# Fitting a helical minibinder to a UPF0102 protein

The site on UPF0102 protein JJ950_11425, from Hyphomicrobiales, posed a problem of mixed chemistry. Aliphatic side chains lay among charged residues and exposed backbone, so a partner had to cover greasy surface without stranding polar groups away from water. All structures and binding effects described here were computed, and none was measured.

Target sequence: MADRQKAYRTGLQAEEIAARFLRSLGLEEIDRRARMAGGEIDLVVEDAETLVFVEVKARARLSDGVEAVSARQQSRIRAGLRAWLAAHDEDGARMASQNVRCDVVVVAPGHDPLHIPNAFSAAEDGGF

Starting 75-residue binder: MTTEEEFDELSDMGAPLYEIKVDLEDRLEAAEEEGDEEAAERLREMLRELREIKEPLGARLTRVARRLHRERAAQ

The two are predicted to dock like this:
Amino acid sequence: MADRQKAYRTGLQAEEIAARFLRSLGLEEIDRRARMAGGEIDLVVEDAETLVFVEVKARARLSDGVEAVSARQQSRIRAGLRAWLAAHDEDGARMASQNVRCDVVVVAPGHDPLHIPNAFSAAEDGGF
Amino acid sequence: MTTEEEFDELSDMGAPLYEIKVDLEDRLEAAEEEGDEEAAERLREMLRELREIKEPLGARLTRVARRLHRERAAQ
């Protein structure tokens, strides 16, 4: 019985697990697996003050997900978030009213997700 | 102890709490399927209380994870 329930839970996509966890923290999902010219964004979540671009890492152990996001990966994610804002914040209203940040959520079997807020800057040198 | 060892110990502390959460969630699903609303409400309350108990551990784990990340980035 417990093994069947664990198999059911491990069948959920890492993004769904992360989205449910972030919702429990008050961050509501507004986009998922958003395909942008600069790349795919795993999750976009928000509260009244903050727009959060989330990288979801699925790992065998939580500690394996506490790796630095490489400069190449950061650049790709930043390109994607700029494209997302261009498509969804055409008049700049979101940028005027919300802070933008990049988070990591690590998902591993048998554990609640690990949340690393502000894992890296949403802006590059002097950007945004 | 190393930051990684501290992280692993805190993570291991959380694993049994995660298993209790899963068990309570399974029981809640069964109560809802049977229409036993009294049991379902008690289970929802237990899950809320469990979440509150787990919150400080999660916060510590996040702080240790950020330290571990910084250490790994400096290598």

The binder began with two helices against the site. On helix 1, F7 lay against target L62, S63, V66 and L114, while Y18 covered the target loop from G110 to D112. Helix 2 brought L61, A65 and L68 onto target L114 and V66, and binder K21 and K54 both paired with target D112. Each round edited the best binder so far, called the reference.

## Round 1: F to Y at position 7

Predicted binding deteriorated sharply after this edit. Binder F7 had rested among target L62, S63, V66 and L114, and the tyrosine variant could not be placed reliably. The added hydroxyl probably found neither room nor a partner in that largely nonpolar patch.

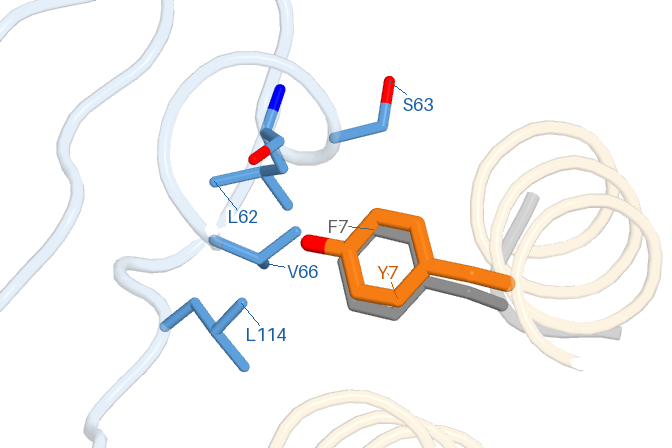
F to Y at position 7, with the old side chain gray, the new one orange, and target L62, S63, V66 and L114 blue. Each close-up shows one of several predicted models, with close polar atoms joined by dashes; some don't hold up in repeat predictions, and the text doesn't count them.

## Round 2: F to S at position 7, V to W at position 22, R to Q at position 72

This variant was predicted to bind far less tightly than the reference. It gave up the F7 ring, a valine touching target R9, and an arginine bonded to the target S63 backbone. No dependable complex emerged, so the damage could not be apportioned.

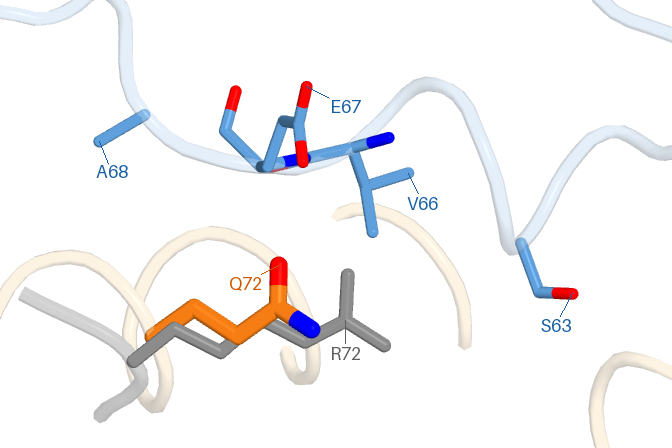
R to Q at position 72, with target S63, V66, E67 and A68.

## Round 3: E to M at position 25

The predicted outcome was essentially unchanged affinity. Neither side chain at this helix 1 position held a lasting contact with the target, and the edit was not kept.

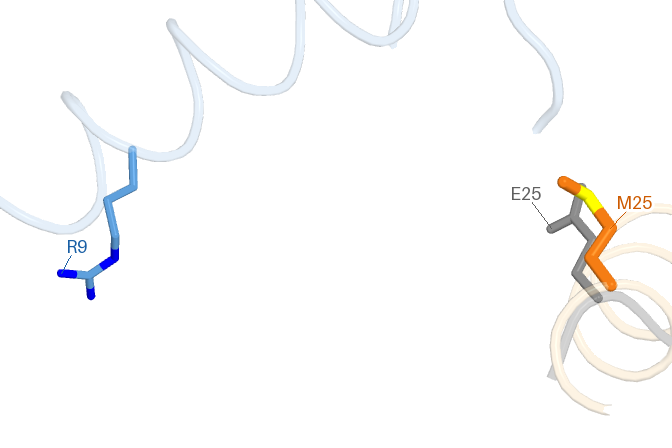
E to M at position 25, with target R9.

## Round 4: E to S at position 4, Y to H at position 18, V to S at position 22

The computed affinity trailed that of the reference. Binder H18 still covered the target loop and added hydrogen bonds to its D112, but the serines lost a glancing contact with target S63 and the packing against target R9. The new bonds apparently did not repay what the smaller side chains surrendered.

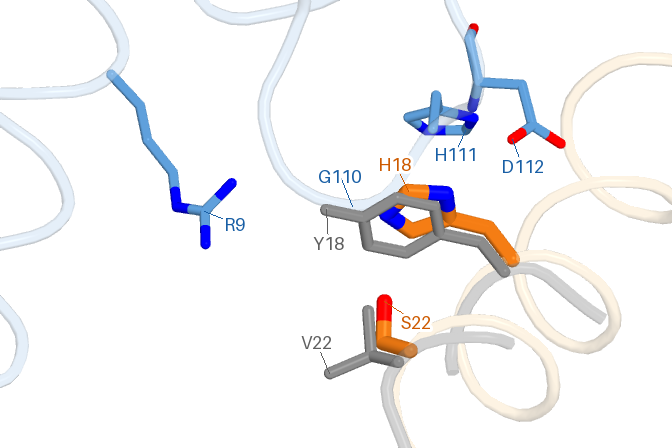
Y to H at position 18 and V to S at position 22, with target R9 and G110 to D112.

## Round 5: F to V at position 7, Y to S at position 18, E to D at position 19, H to I at position 69

Modelled binding deteriorated. In a shifted pose, binder I69 reached target V66, E67 and I116 as well as the histidine's old neighbour, A68. However, binder V7 retained only target S63, S18 traded loop packing for a hydrogen bond to target D112, D19 sat free, and K21 lost its salt bridge. Losses along helix 1 may have outweighed any gain on helix 2.

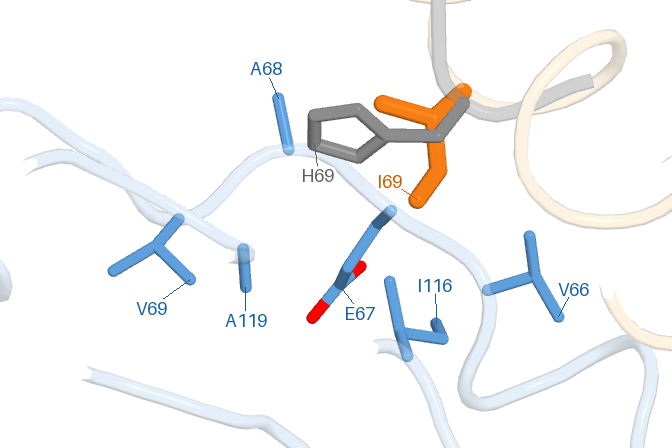
H to I at position 69, with target V66 to V69, I116 and A119.

## Round 6: E to K at position 4, S to Q at position 11, R to W at position 66, H to L at position 69

This variant was predicted to bind more tightly, and it became the reference. The charge reversal gave binder K4 a salt bridge to target D64, while binder L69 settled among target V66, V69, I116 and A119. Both made chemical sense, a cation beside acids and a hydrocarbon among hydrocarbons, though neither was tested alone here.

Binder Q11 kept a hydrogen bond to target H111 and added one to the L62 backbone, and W66 exchanged a bond to the target P117 backbone for packing against I116. As the binder shifted, its D8 engaged target R61 and S63 and its D12 paired with R61, while its L61, T62 and R72 lost contacts.

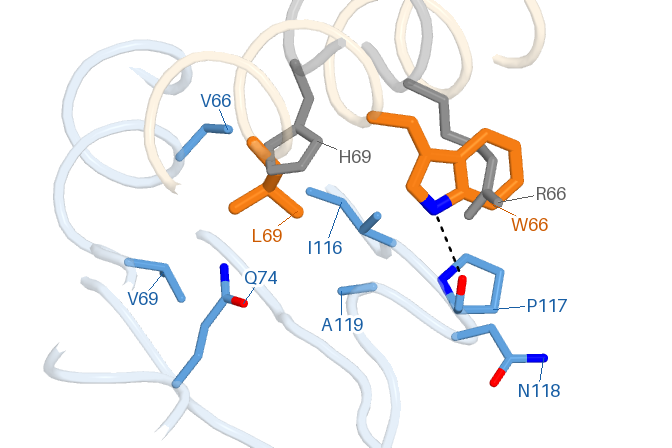
H to L at position 69 and R to W at position 66, with target V66, V69 and I116 to A119.

## Round 7: F to H at position 7, Y to K at position 18, K to R at position 54, L to Q at position 69

The prediction was a large loss of affinity, with no trustworthy placement of the binder. Polar groups replaced its nonpolar contacts at 7 and 69, and two of its partners for target D112 changed. Lost hydrophobic burial was a plausible cause, but could not be singled out.

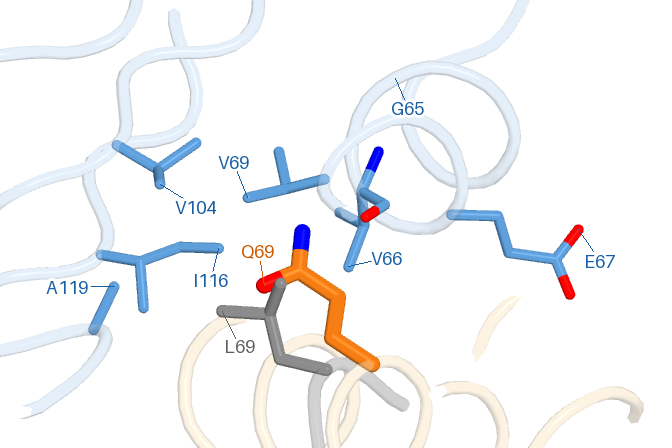
L to Q at position 69, laid onto the earlier design's pose, with target V66, V69, V104, I116 and A119.

## Round 8: Q to A at position 11

The predicted affinity exceeded that of the reference, and the alanine was carried forward. Glutamine had hydrogen-bonded to target L62 and H111, which alanine merely grazed. Binder L61 regained target L114, although D8 and L69 each lost some packing. Perhaps the glutamine's bonds had not covered the cost of desolvating and ordering a long side chain.

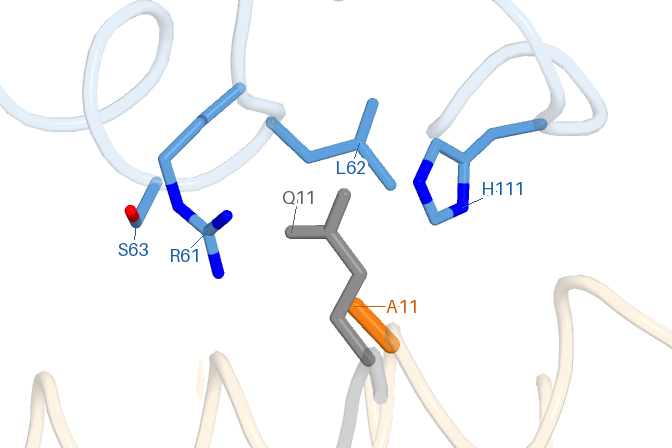
Q to A at position 11, with target R61, L62, S63 and H111.

## Round 9: W to K at position 66

Computed binding remained comparable, and the reference kept its tryptophan. Both residues lay against target I116 and P117 and bonded to the P117 backbone, suggesting that a methylene chain ending in a donor served as well as an indole.

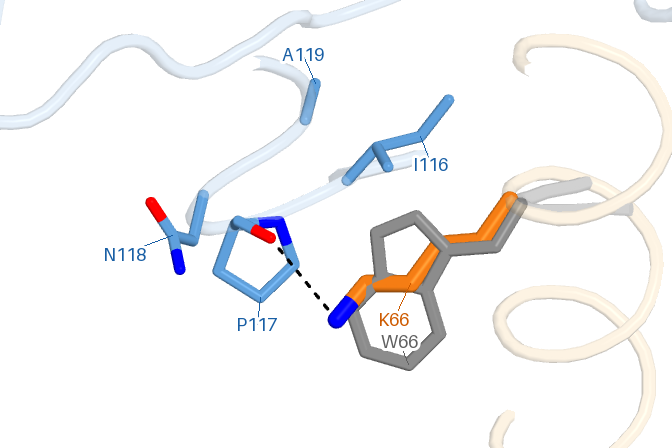
W to K at position 66, with target I116 to A119.

## Round 10: E to Y at position 19

The variant was expected to bind about as tightly as the reference and was not adopted. Tyrosine leaned on target G110, which glutamate had only brushed, but this extra contact seemed to be worth little.

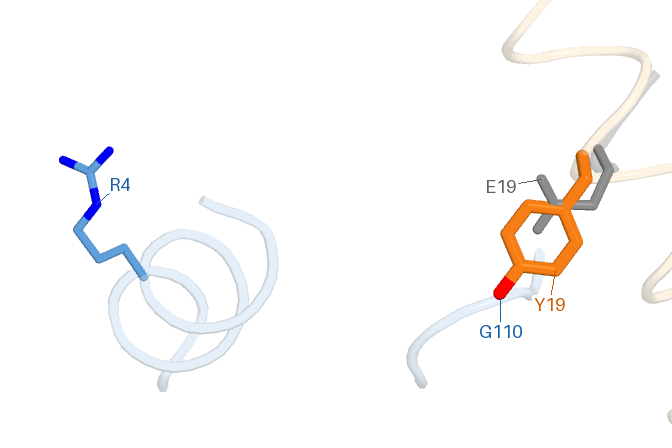
E to Y at position 19, with target R4 and G110.

## Round 11: F to I at position 7, W to K at position 66, L to I at position 69

The predicted outcome was a gain of affinity, and all three edits entered the reference. Binder I7 kept target S63 and V66 but let go of L62 and L114. Binder I69 added target V66 and I116 to the leucine's V69 and A119, and binder K66 bonded to the target backbone at N118 as well as P117.

Since the lysine alone had been neutral, the gain probably involved one or both isoleucines. With binder A65 also reaching target V66, the helices appeared to enclose that valine more fully.

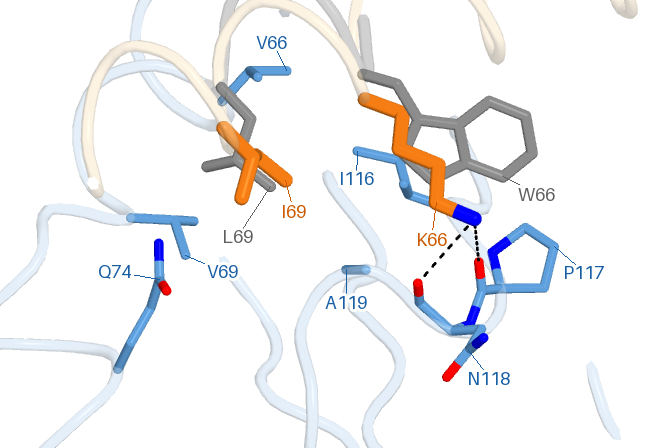
L to I at position 69 and W to K at position 66, with target V66, V69 and I116 to A119.

## Round 12: D to S at position 8, A to T at position 11, A to K at position 73

The modelled affinity fell far below that of the reference. Serine lost the aspartate's salt bridge to target R61 and hydrogen bond to S63. Binder T11 pressed against target L62, K73 found no stable partner, and in the altered pose binder K4 parted from target D64. Either the lost charge or the added bulk could have displaced helix 1.

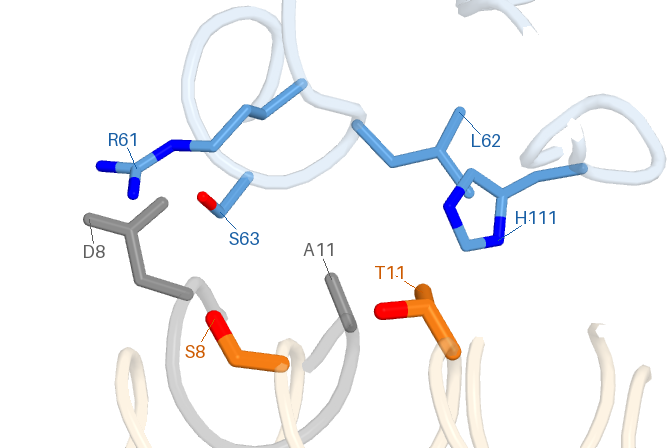
D to S at position 8 and A to T at position 11, with target R61 to S63 and H111.

## Round 13: D to S at position 8, A to L at position 65, K to Y at position 66

Predicted binding deteriorated severely, leaving no credible pose to inspect. The partner for target R61 was again removed, along with the lysine that bonded to target P117 and N118. Leucine may also have been too large where binder A65 had fitted against target V66 and I116.

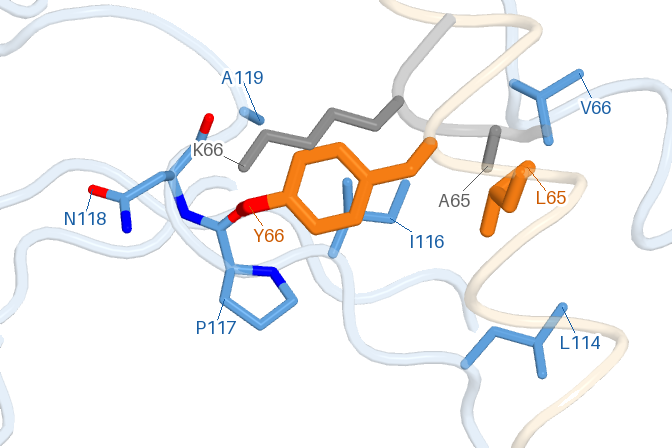
K to Y at position 66 and A to L at position 65, with target V66, L114 and I116 to A119.

## Round 14: E to L at position 19, D to E at position 26, L to Y at position 68

This variant was predicted to bind about as tightly as the reference, which stayed in place. Positions 19 and 26 were disengaged before and after. Binder Y68 preserved the packing against target V66 and E67 and added a hydrogen bond to E67, perhaps offset by packing lost at binder K4, I69 and R72.

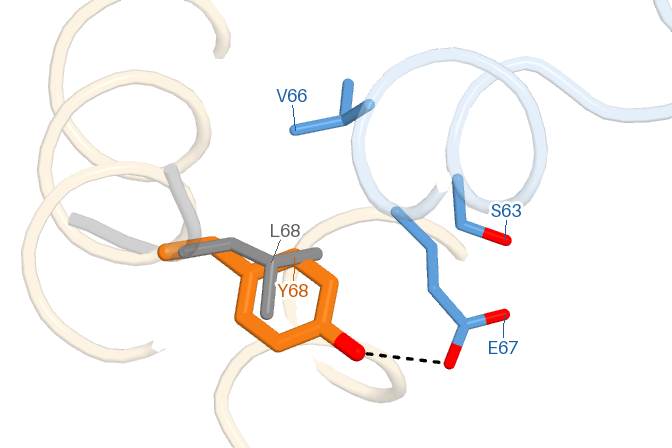
L to Y at position 68, with target S63, V66 and E67.

## Round 15: K to E at position 4, R to Q at position 44, K to R at position 66, I to H at position 69

The computed result was a large loss of affinity. Binder E4 forfeited the salt bridges to target D64 and E67, and H69 bonded to the target E67 backbone but abandoned V66 and V69. Binder R66 missed target N118, position 44 remained uninvolved, and the pose moved. Restoring the starting residues at 4 and 69 was the likeliest cause.

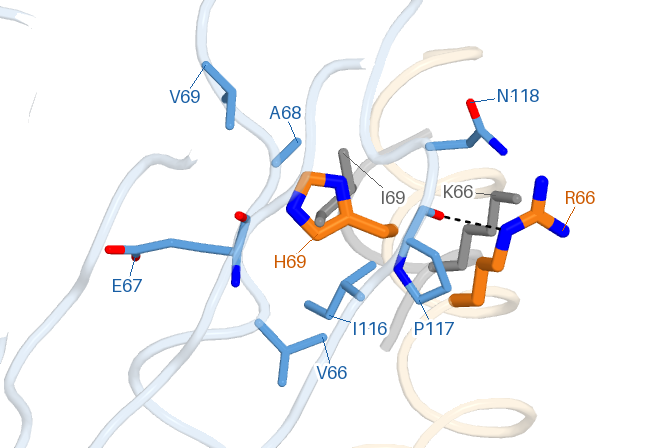
I to H at position 69 and K to R at position 66, with target V66 to V69 and I116 to N118.

## Round 16: L to I at position 68

The affinity predicted for this edit trailed that of the reference. Isoleucine held target V66 but not E67, while binder K4 lost its salt bridge to that glutamate and binder L61 left target L114. Because the two residues are isomers, shape was the probable issue, with branching nearer the backbone shortening the useful reach.

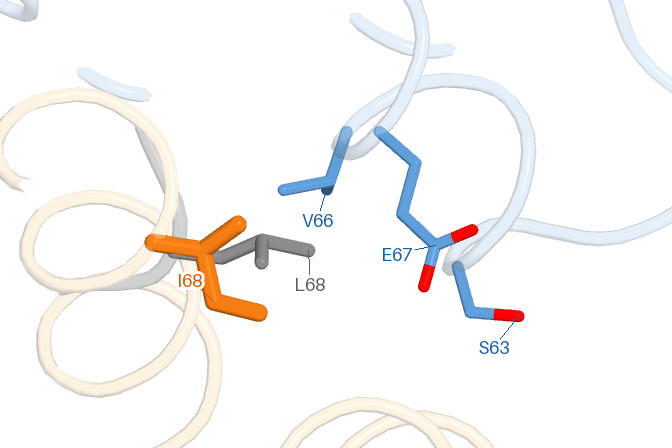
L to I at position 68, with target S63, V66 and E67.

## Round 17: Y to T at position 18, K to H at position 21, T to H at position 62

Modelled binding weakened. Binder T18 hydrogen-bonded to target D112 but no longer covered G110, and H21 lost the lysine's salt bridge to D112. Binder H62 lay against target I116 and P117 instead of bonding to the H115 backbone, and binder K66 lost its bond to P117. The new contacts seemed a poor exchange for the old.

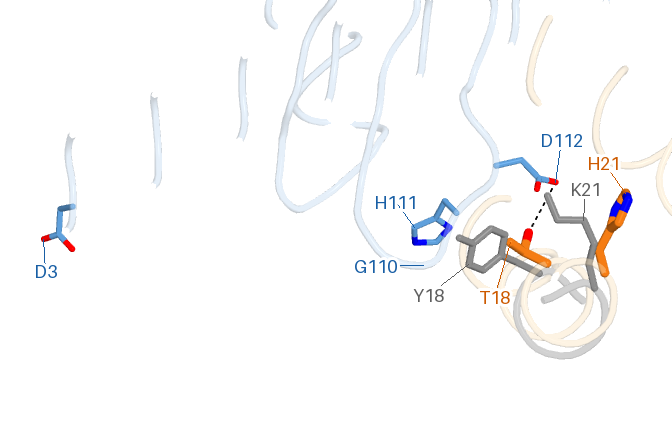
Y to T at position 18 and K to H at position 21, with target D3 and G110 to D112.

## Round 18: K to Q at position 4

The glutamine variant was predicted to bind less tightly than the reference. It touched only target S63, losing the salt bridges to D64 and E67. The binder shifted, and its L61, K66 and L68 shed contacts while others formed nearby. This single edit suggested that the positive charge helped to position both helices.

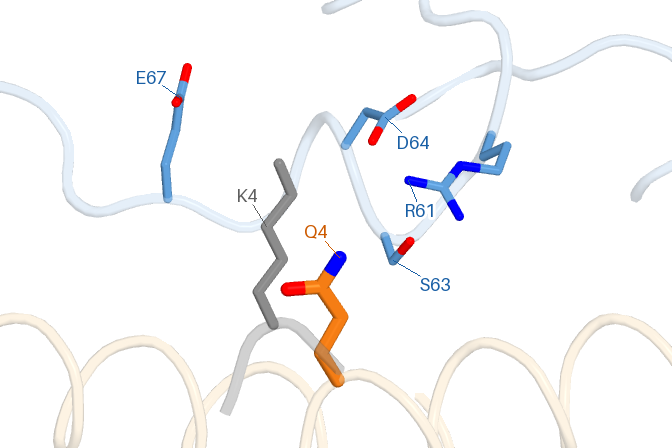
K to Q at position 4, with target R61, S63, D64 and E67.

## The resulting design and the target's preferences

The best design came from round 11 and was predicted to bind far better than the start, with a confidently modelled interface. It carried K4 from round 6, A11 from round 8, and I7, K66 and I69 from round 11.

Final sequence: MTTKEEIDELADMGAPLYEIKVDLEDRLEAAEEEGDEEAAERLREMLRELREIKEPLGARLTRVAKRLIRERAAQ

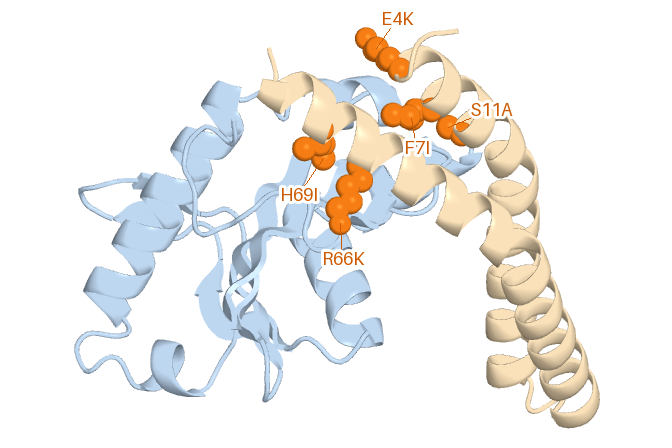
The whole final complex, with the target pale blue, the binder pale orange, and side chains that differ from the start as orange spheres.

The predictions favored a nonpolar core around target V66, V69 and I116, built from isoleucines at binder positions 7 and 69, a small A65, and leucine or tyrosine at 68, with binder L61 against target L114. Complementary charges surrounded it: binder K4 for target D64 and E67, binder D8 for target R61, and binder K21 and K54 for target D112. Binder Y18 covered the target loop, alanine outperformed glutamine at 11, and donors at 62 and 66 met the target backbone. Several of these preferences rested only on contacts or combined edits.

The predictions disfavored polar groups at binder positions 7 and 69, loss of the positive charge at 4, and isoleucine at 68. Less certainly, they argued against removing D8 or K21, shrinking Y18, or enlarging A65. Extra hydrogen bonds did not reliably improve predicted binding, which tended to follow close nonpolar fit supported by well-placed charges.